Researcher: The binder covers a surface of molybdenum cofactor guanylyltransferase from Hyphomonas where two helices lie beside a strand and its neighboring loops.

The target is: MDRVGVAILAGGQGTRMGGRKPERHFRGRRLIDPVLDRVSAWGVPAIICVRKHGQVAANTFGQILDQPEIEGPLAGLLSALAWASSTNLDLLLTLPCDAPFLPEDLLSELKHASLDAAKPAVAASNGQRHPTCAIWPVDTLLCVTTYAGSGRRSLAGALDACEAIDVCWPDGQVDVFANINTPEDIIRLEL

The starting binder is: MLDQIDEKDLEKAIDKFWSSEYPHMFFFVKLKDGSTAQLLIYKNGNAKLFHDGKKYDLKLKRR

Structure prediction before any mutation:
């Protein structure tokens, strides 16, 4: 009752960084590469959710398409939950593709919290939730599809609808959940 | 529960899904009572209907 899989949500356009963001380099590597390394180190089943075929040049994990009639990262979440259900996983951890500093203990801490509460668990730090960094019991597919049926599309709203709990990481000078969204983010985080 | 889905919506969902390369796909469908539901279809003919906070496992006949 604790088989976990990982879905990297890579279907975004990255327009704030001048377009085609997932292939942009940070410290000599693509933004997605540190996320791929982290997931590989965990040794669990994993997939990459993309909006269109070939969006990410990677063969480390299989890729699946986001649901075509749903906007935003909810489309990736639904595709990943359907995948997890059909492959008999118990839990699904979602991750963003643009967070190079994700903590090594992210999976284990979210997994334990989710199992203890029998609810989704979402990472938080510095007073903020990180809705793309969350673990979902696979049976919440019912709750997430109900939420989508209401016309709502935000991951934060889906977490609330499914009564997710927060799991907090310590505040620090470098936020381990920092996303690289703008050129200013690159300058700030390299210092 | 399959016979409660609006026949045109069900036919459109099956036709669109089978003509696609997706391994699974969600559709918003109407039921005959006018309410809405979500239909998840897999290539193996298994399906799930989500309505009114409940899940129903279905089996679709496919070519």
């Amino acid at each position: 009752m604790d088989r976990v899989g990982v879905a990297i949500l890579a279907g975004g356009q990255g327009t704030r960084m001048g377009g085609r963001k997932p292939e942009r380099h940070f410290r000599g590597r693509r933004l997605i590469d540190p996320v791929l390394d982290r997931v590989s180190a965990w040794g669990v089943p994993a997939i990459i959710c993309v909006r269109k075929h070939g969006q990410v040049a990677a063969n480390t994990f299989g890729q699946i398409l986001d649901q075509p009639e749903i906007e935003g990262p909810l489309a990736g979440l639904l595709s990943a939950l359907a995948w997890a259900s059909s492959t008999n996983l118990d839990l699904l951890l979602t991750l963003p593709c643009d967070a190079p500093f994700l903590p090594e203990d992210l999976l284990s801490e979210l997994k334990h919290a989710s199992l203890d509460a029998a609810k989704p668990a979402v990472a938080a730090s510095n007073g903020q939730r990180h809705p793309t960094c969350a673990i979902w019991p696979v049976d919440t597919l019912l709750c997430v599809t109900t939420y989508a049926g209401s016309g709502r599309r935000s991951l934060a709203g889906a977490l609330d609808a499914c009564e997710a709990i927060d799991v907090c990481w310590p505040d620090g000078q470098v936020d381990v959940f920092a996303n690289i969204n703008t050129p200013e983010d690159i300058i700030r985080l390299e210092l | 529960m399959l016979d409660q889905i609006d026949e045109k919506d069900l036919e459109k969902a099956i036709d669109k899904f089978w003509s696609s390369e997706y391994p699974h796909m969600f559709f918003f469908v109407k039921l005959k009572d006018g309410s809405t539901a979500q239909l998840l279809i897999y290539k193996n003919g298994n399906a799930k209907l989500f309505h009114d906070g409940k899940k129903y496992d279905l089996k679709l006949k496919r070519r």

How do they meet?

Modeller: The binder lays its sheet across the helices bearing target residues Ala82 and Thr145, and its first strand runs past target Gln67. All structures and binding effects here are predictions from modelled interfaces, not measurements. Each design is compared with the parent, the best so far. Changed residues are always the binder's, and their partners are the target's.

Researcher: What does Gln38 to Met do? The glutamine only grazes Thr145, Thr146 and Gly149.

Modeller: The calculation favors it, making it the parent. Methionine settles against Thr145, and binder Phe28 gains contact with Ile70. A flexible, nonpolar chain probably suits this helix face better than an amide.

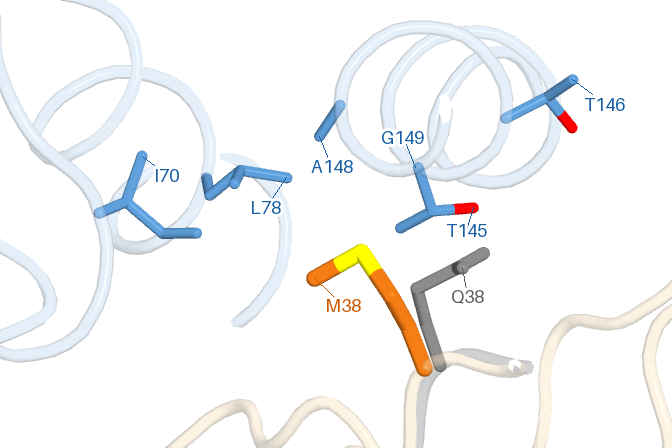
Gln38 to Met near Thr145 and Gly149, with the old side chain gray, the new one orange and target residues blue. Throughout, dashed lines are the polar contacts of just the one model drawn; some don't hold up in repeat predictions, and the text doesn't count them.

Researcher: And Glu21 to Gln with Phe26 to Leu? Glu21 brushes His53. Phe26 makes a backbone hydrogen bond to Gln67 and lies against Gln67, Leu78, Ala82, Leu141 and Thr145.

Modeller: This design is disfavored. Gln21 hydrogen-bonds to His53, but Leu26, although reaching Ile70, loses Ala82, Leu141 and Thr145. Leucine may be too small to bridge both helices.

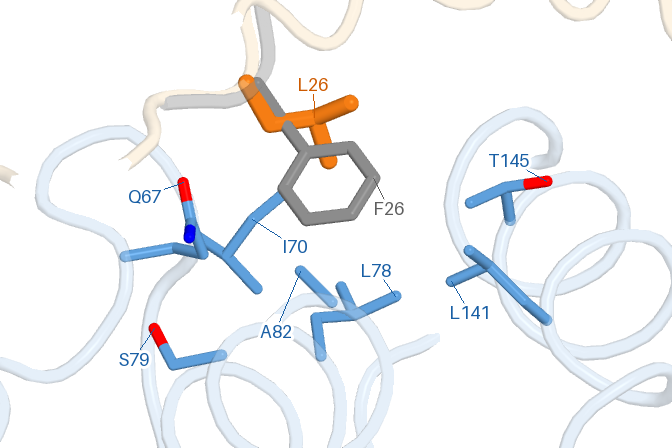
Phe26 to Leu among Gln67, Leu78, Ala82, Leu141 and Thr145.

Researcher: What about Leu40 to Phe with Lys54 to Leu? Leu40 rests on Ala82, while Lys54 hardly meets Leu142.

Modeller: The calculation strongly disfavors the pair and finds no reliable binding arrangement. The ring might crowd Ala82, but the changes cannot be separated.

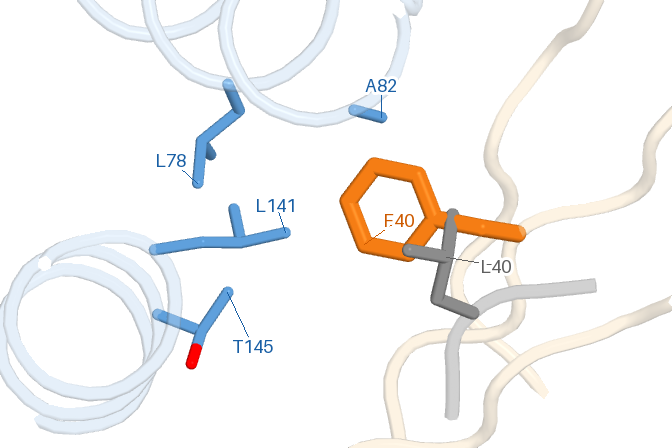
Leu40 to Phe beside Ala82 and Leu78.

Researcher: Suppose we take Phe26 to Gly and Leu40 to Glu, both of which touch Ala82?

Modeller: That is heavily disfavored, with no dependable placement of the binder. Removing the ring and putting a charge beside it would plausibly spoil the nonpolar center.

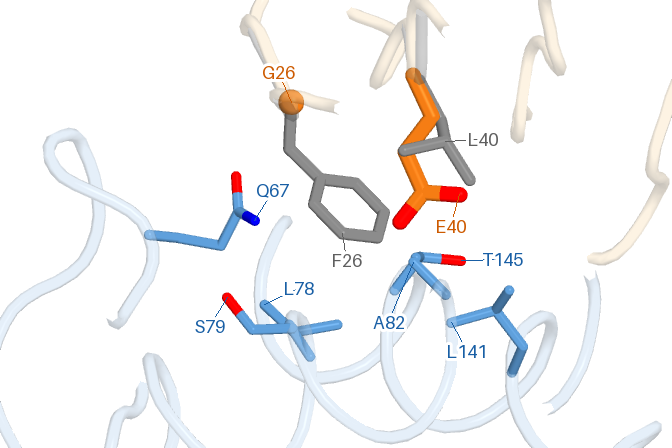
Phe26 to Gly and Leu40 to Glu near Leu78 and Ala82, laid onto the parent's pose.

Researcher: How about Glu21 to Asp and Lys55 to Glu? They lightly touch His53 and Leu142, respectively.

Modeller: Favored by the calculation, and both carry forward. Asp21 lies against His53 and hydrogen-bonds to it, while binder Tyr22 gains a bond to the Asp66 backbone. Glu55 stays peripheral. The shorter acid may fit the loop better, though the charge reversal could also contribute.

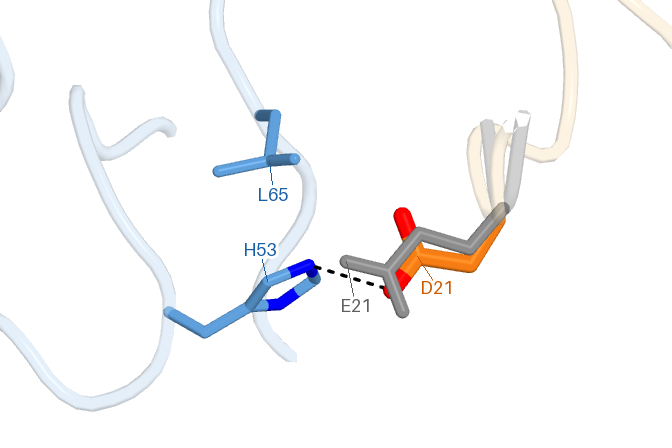
Edge residue Glu21 changed to Asp, near His53 and Leu65.

Researcher: What happens with Phe26 to Trp and Phe28 to Trp? Phe26 spans the helices, and Phe28 contacts Ile70 and Ala148.

Modeller: The calculation has no clear preference, so the parent stays. Trp26 still reaches Leu78, Leu141 and Thr145, and Trp28 covers Ala148 and Gly149. Binder Lys16 loses its salt bridge to Glu69, and nearby hydrogen bonds disappear. Larger rings seem to fit, at some cost elsewhere.

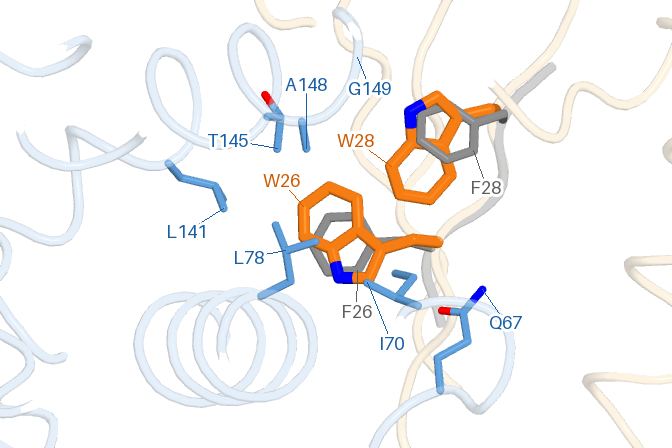
Phe26 to Trp and Phe28 to Trp, with Leu78, Leu141, Thr145, Ala148 and Gly149.

Researcher: And Tyr22 to Ser with Pro23 to Glu? Tyr22 leans on Leu65 and Pro68 and bonds to the Asp66 backbone; Pro23 skims Ile64.

Modeller: The calculation favors this design, which becomes the parent. Ser22 makes little contact, but Glu23 lies along Ile64 and hydrogen-bonds to His53 and the Leu65 backbone. Those polar contacts may outweigh the lost ring.

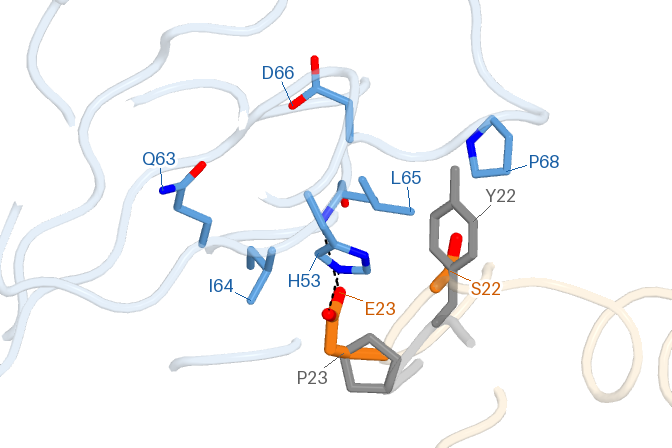
Tyr22 to Ser and Pro23 to Glu beside His53, Ile64, Leu65 and Pro68.

Researcher: Consider Phe26 to Met with Lys48 to Leu. Phe26 reaches both helices, whereas Lys48 just brushes Ser85.

Modeller: It is disfavored. Met26 keeps Gln67 and Leu78 but loses Ala82, Leu141 and Thr145, and Leu48 remains marginal. As with leucine at 26, the missing breadth of a ring is the likely cost.

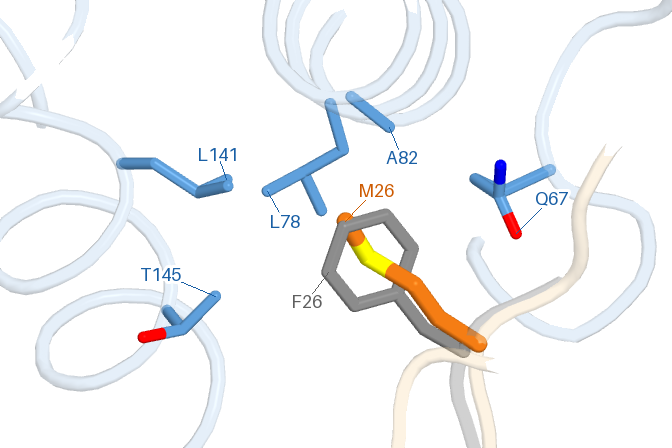
Phe26 to Met among Gln67, Leu78, Ala82, Leu141 and Thr145.

Researcher: What of Ser22 to Ala and Phe50 to Asn? Ser22 grazes Leu65 and Pro68; Phe50 covers Leu141, Leu142 and Thr145.

Modeller: The calculation disfavors them. Ala22 skims Leu65, Asn50 retains only Leu142, and binder Lys16 loses its salt bridge. A small amide is probably poor cover for these leucines.

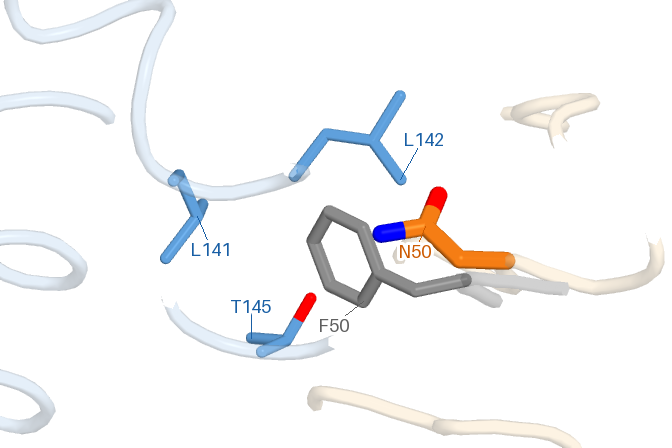
Phe50 to Asn facing Leu141, Leu142 and Thr145.

Researcher: How do Glu23 to Leu and Glu55 to Arg fare? Glu23 engages His53, Ile64 and Leu65, while Glu55 scarcely reaches Leu142.

Modeller: They are disfavored too. Leu23 merely brushes Ile64, and Arg55 stays at the margin. Losing the hydrogen bonds at 23 is a plausible cause, though position 55 may share the blame.

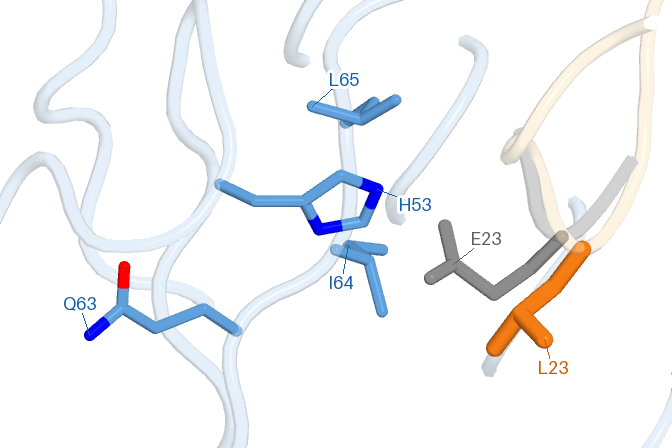
Glu23 to Leu near His53, Ile64 and Leu65.

Researcher: And Met38 to Glu with Tyr42 to His? Met38 sits on Thr145. Tyr42 lies against Ala82 and Ser86 and bonds to the Ala82 backbone.

Modeller: The calculation disfavors this by a wide margin, leaving the binder's position uncertain. Glutamate puts a charge where methionine packed, and histidine may be too short for tyrosine's bond. Either could matter.

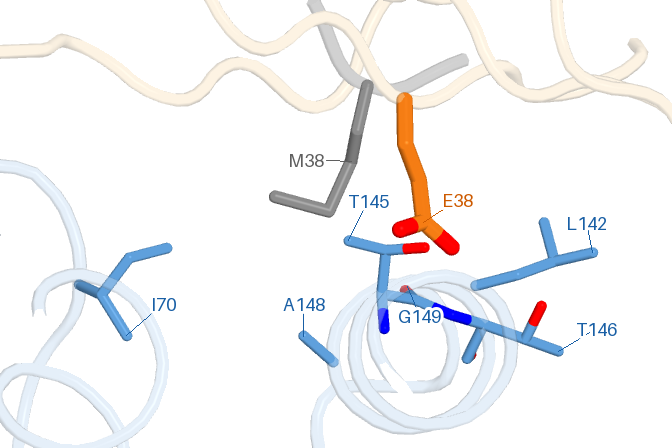
Met38 to Glu near Thr145 and Gly149, laid onto the parent's pose.

Researcher: What about Phe26 to Lys, in that same spot between the helices, with Lys48 to Leu out by Ser85?

Modeller: It is strongly disfavored, and no trustworthy complex emerges. The Met26 design also carried Leu48, so the further drop points to Lys26, presumably because burying a charge near Leu78 and Leu141 is costly.

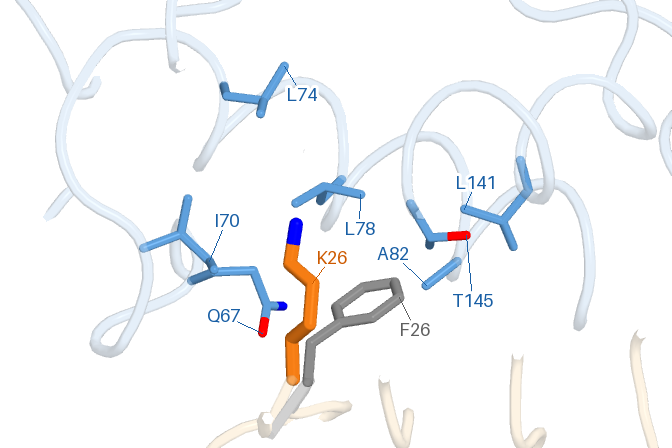
Phe26 to Lys near Leu78, Ala82 and Leu141, laid onto the parent's pose.

Researcher: How about His24 to Asn with Lys43 to Arg? His24 bonds through its backbone to Gln67, bonds to the Ser79 backbone, and touches Ser79, Ala82 and Trp83. Lys43 has no lasting partner.

Modeller: The calculation favors the pair, giving a new parent. Asn24 keeps those bonds and Ala82, and adds a hydrogen bond to Gln67. Its compact amide may suit this polar spot. Arg43 also lacks a steady partner, but its contribution is not isolated.

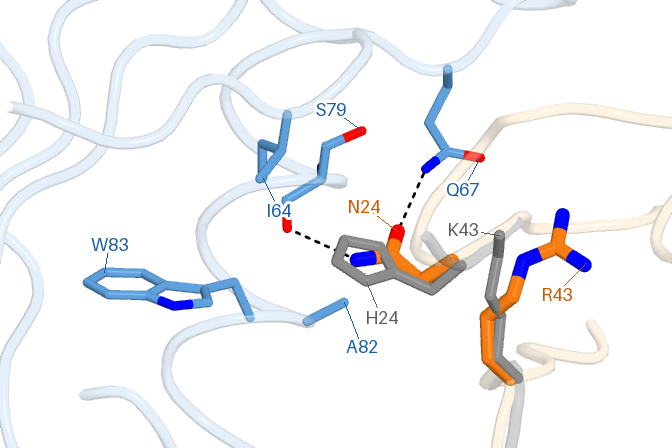
His24 to Asn and Lys43 to Arg, with Gln67, Ser79, Ala82 and Trp83.

Researcher: What does Glu23 to Arg do alone? The glutamate lies on Ile64, bonding to His53 and the Leu65 backbone.

Modeller: That change is sharply disfavored. Arginine touches Ile64 and Trp83 but makes neither bond. As with leucine here, packing seems unable to replace an acidic hydrogen-bond acceptor.

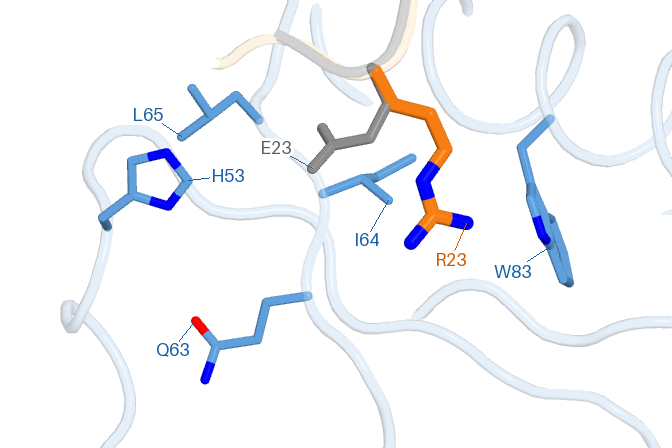
Glu23 to Arg near His53, Ile64, Leu65 and Trp83.

Researcher: And Asn24 to Gly with Phe26 to Met? Both bond to Gln67 and touch Ala82, with Asn24 also holding Ser79 and Phe26 spanning the helices.

Modeller: The calculation strongly disfavors it and cannot place the binder with confidence. An earlier Met26 design still docked, so glycine probably adds damage by removing the amide and loosening the strand.

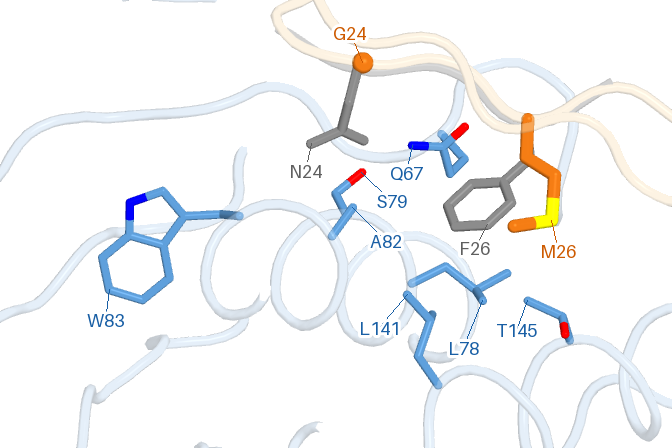
Asn24 to Gly and Phe26 to Met near Gln67, Ser79 and Ala82, laid onto the parent's pose.

Researcher: Which design comes out best?

Modeller: The one carrying Asp21, Ser22, Glu23, Asn24, Met38, Arg43 and Glu55. The calculation favors it greatly over the start, and its predicted interface is confident.

Its sequence is: MLDQIDEKDLEKAIDKFWSSDSENMFFFVKLKDGSTAMLLIYRNGNAKLFHDGKEYDLKLKRR

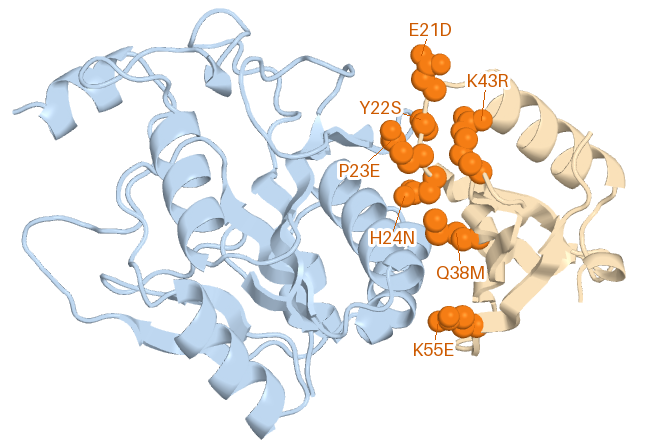
The final complex, target pale blue and binder pale orange, with side chains that differ from the start as orange spheres.

Researcher: So what does this target want from a binder?

Modeller: The predictions favor a nonpolar center with a hydrogen-bonding edge. Binder position 26 suits an aromatic ring spanning target Leu78, Leu141 and Thr145, with tryptophan offering no evident gain over phenylalanine. Around it, binder Met38 and Phe50 cover the Thr145 helix, while Leu40 and Tyr42 cover target Ala82. At the edge, binder Glu23 bonds to target His53 and Leu65, Asn24 bonds to Gln67 and Ser79, and Lys16 pairs with Glu69.

The predictions argue against smaller or charged residues at 26 and against losing the acid at 23. Less certainly, since these changes came paired, they discourage charges at 38 or 40, extra bulk at 40, glycine at 24, and smaller polar replacements at 42 or 50.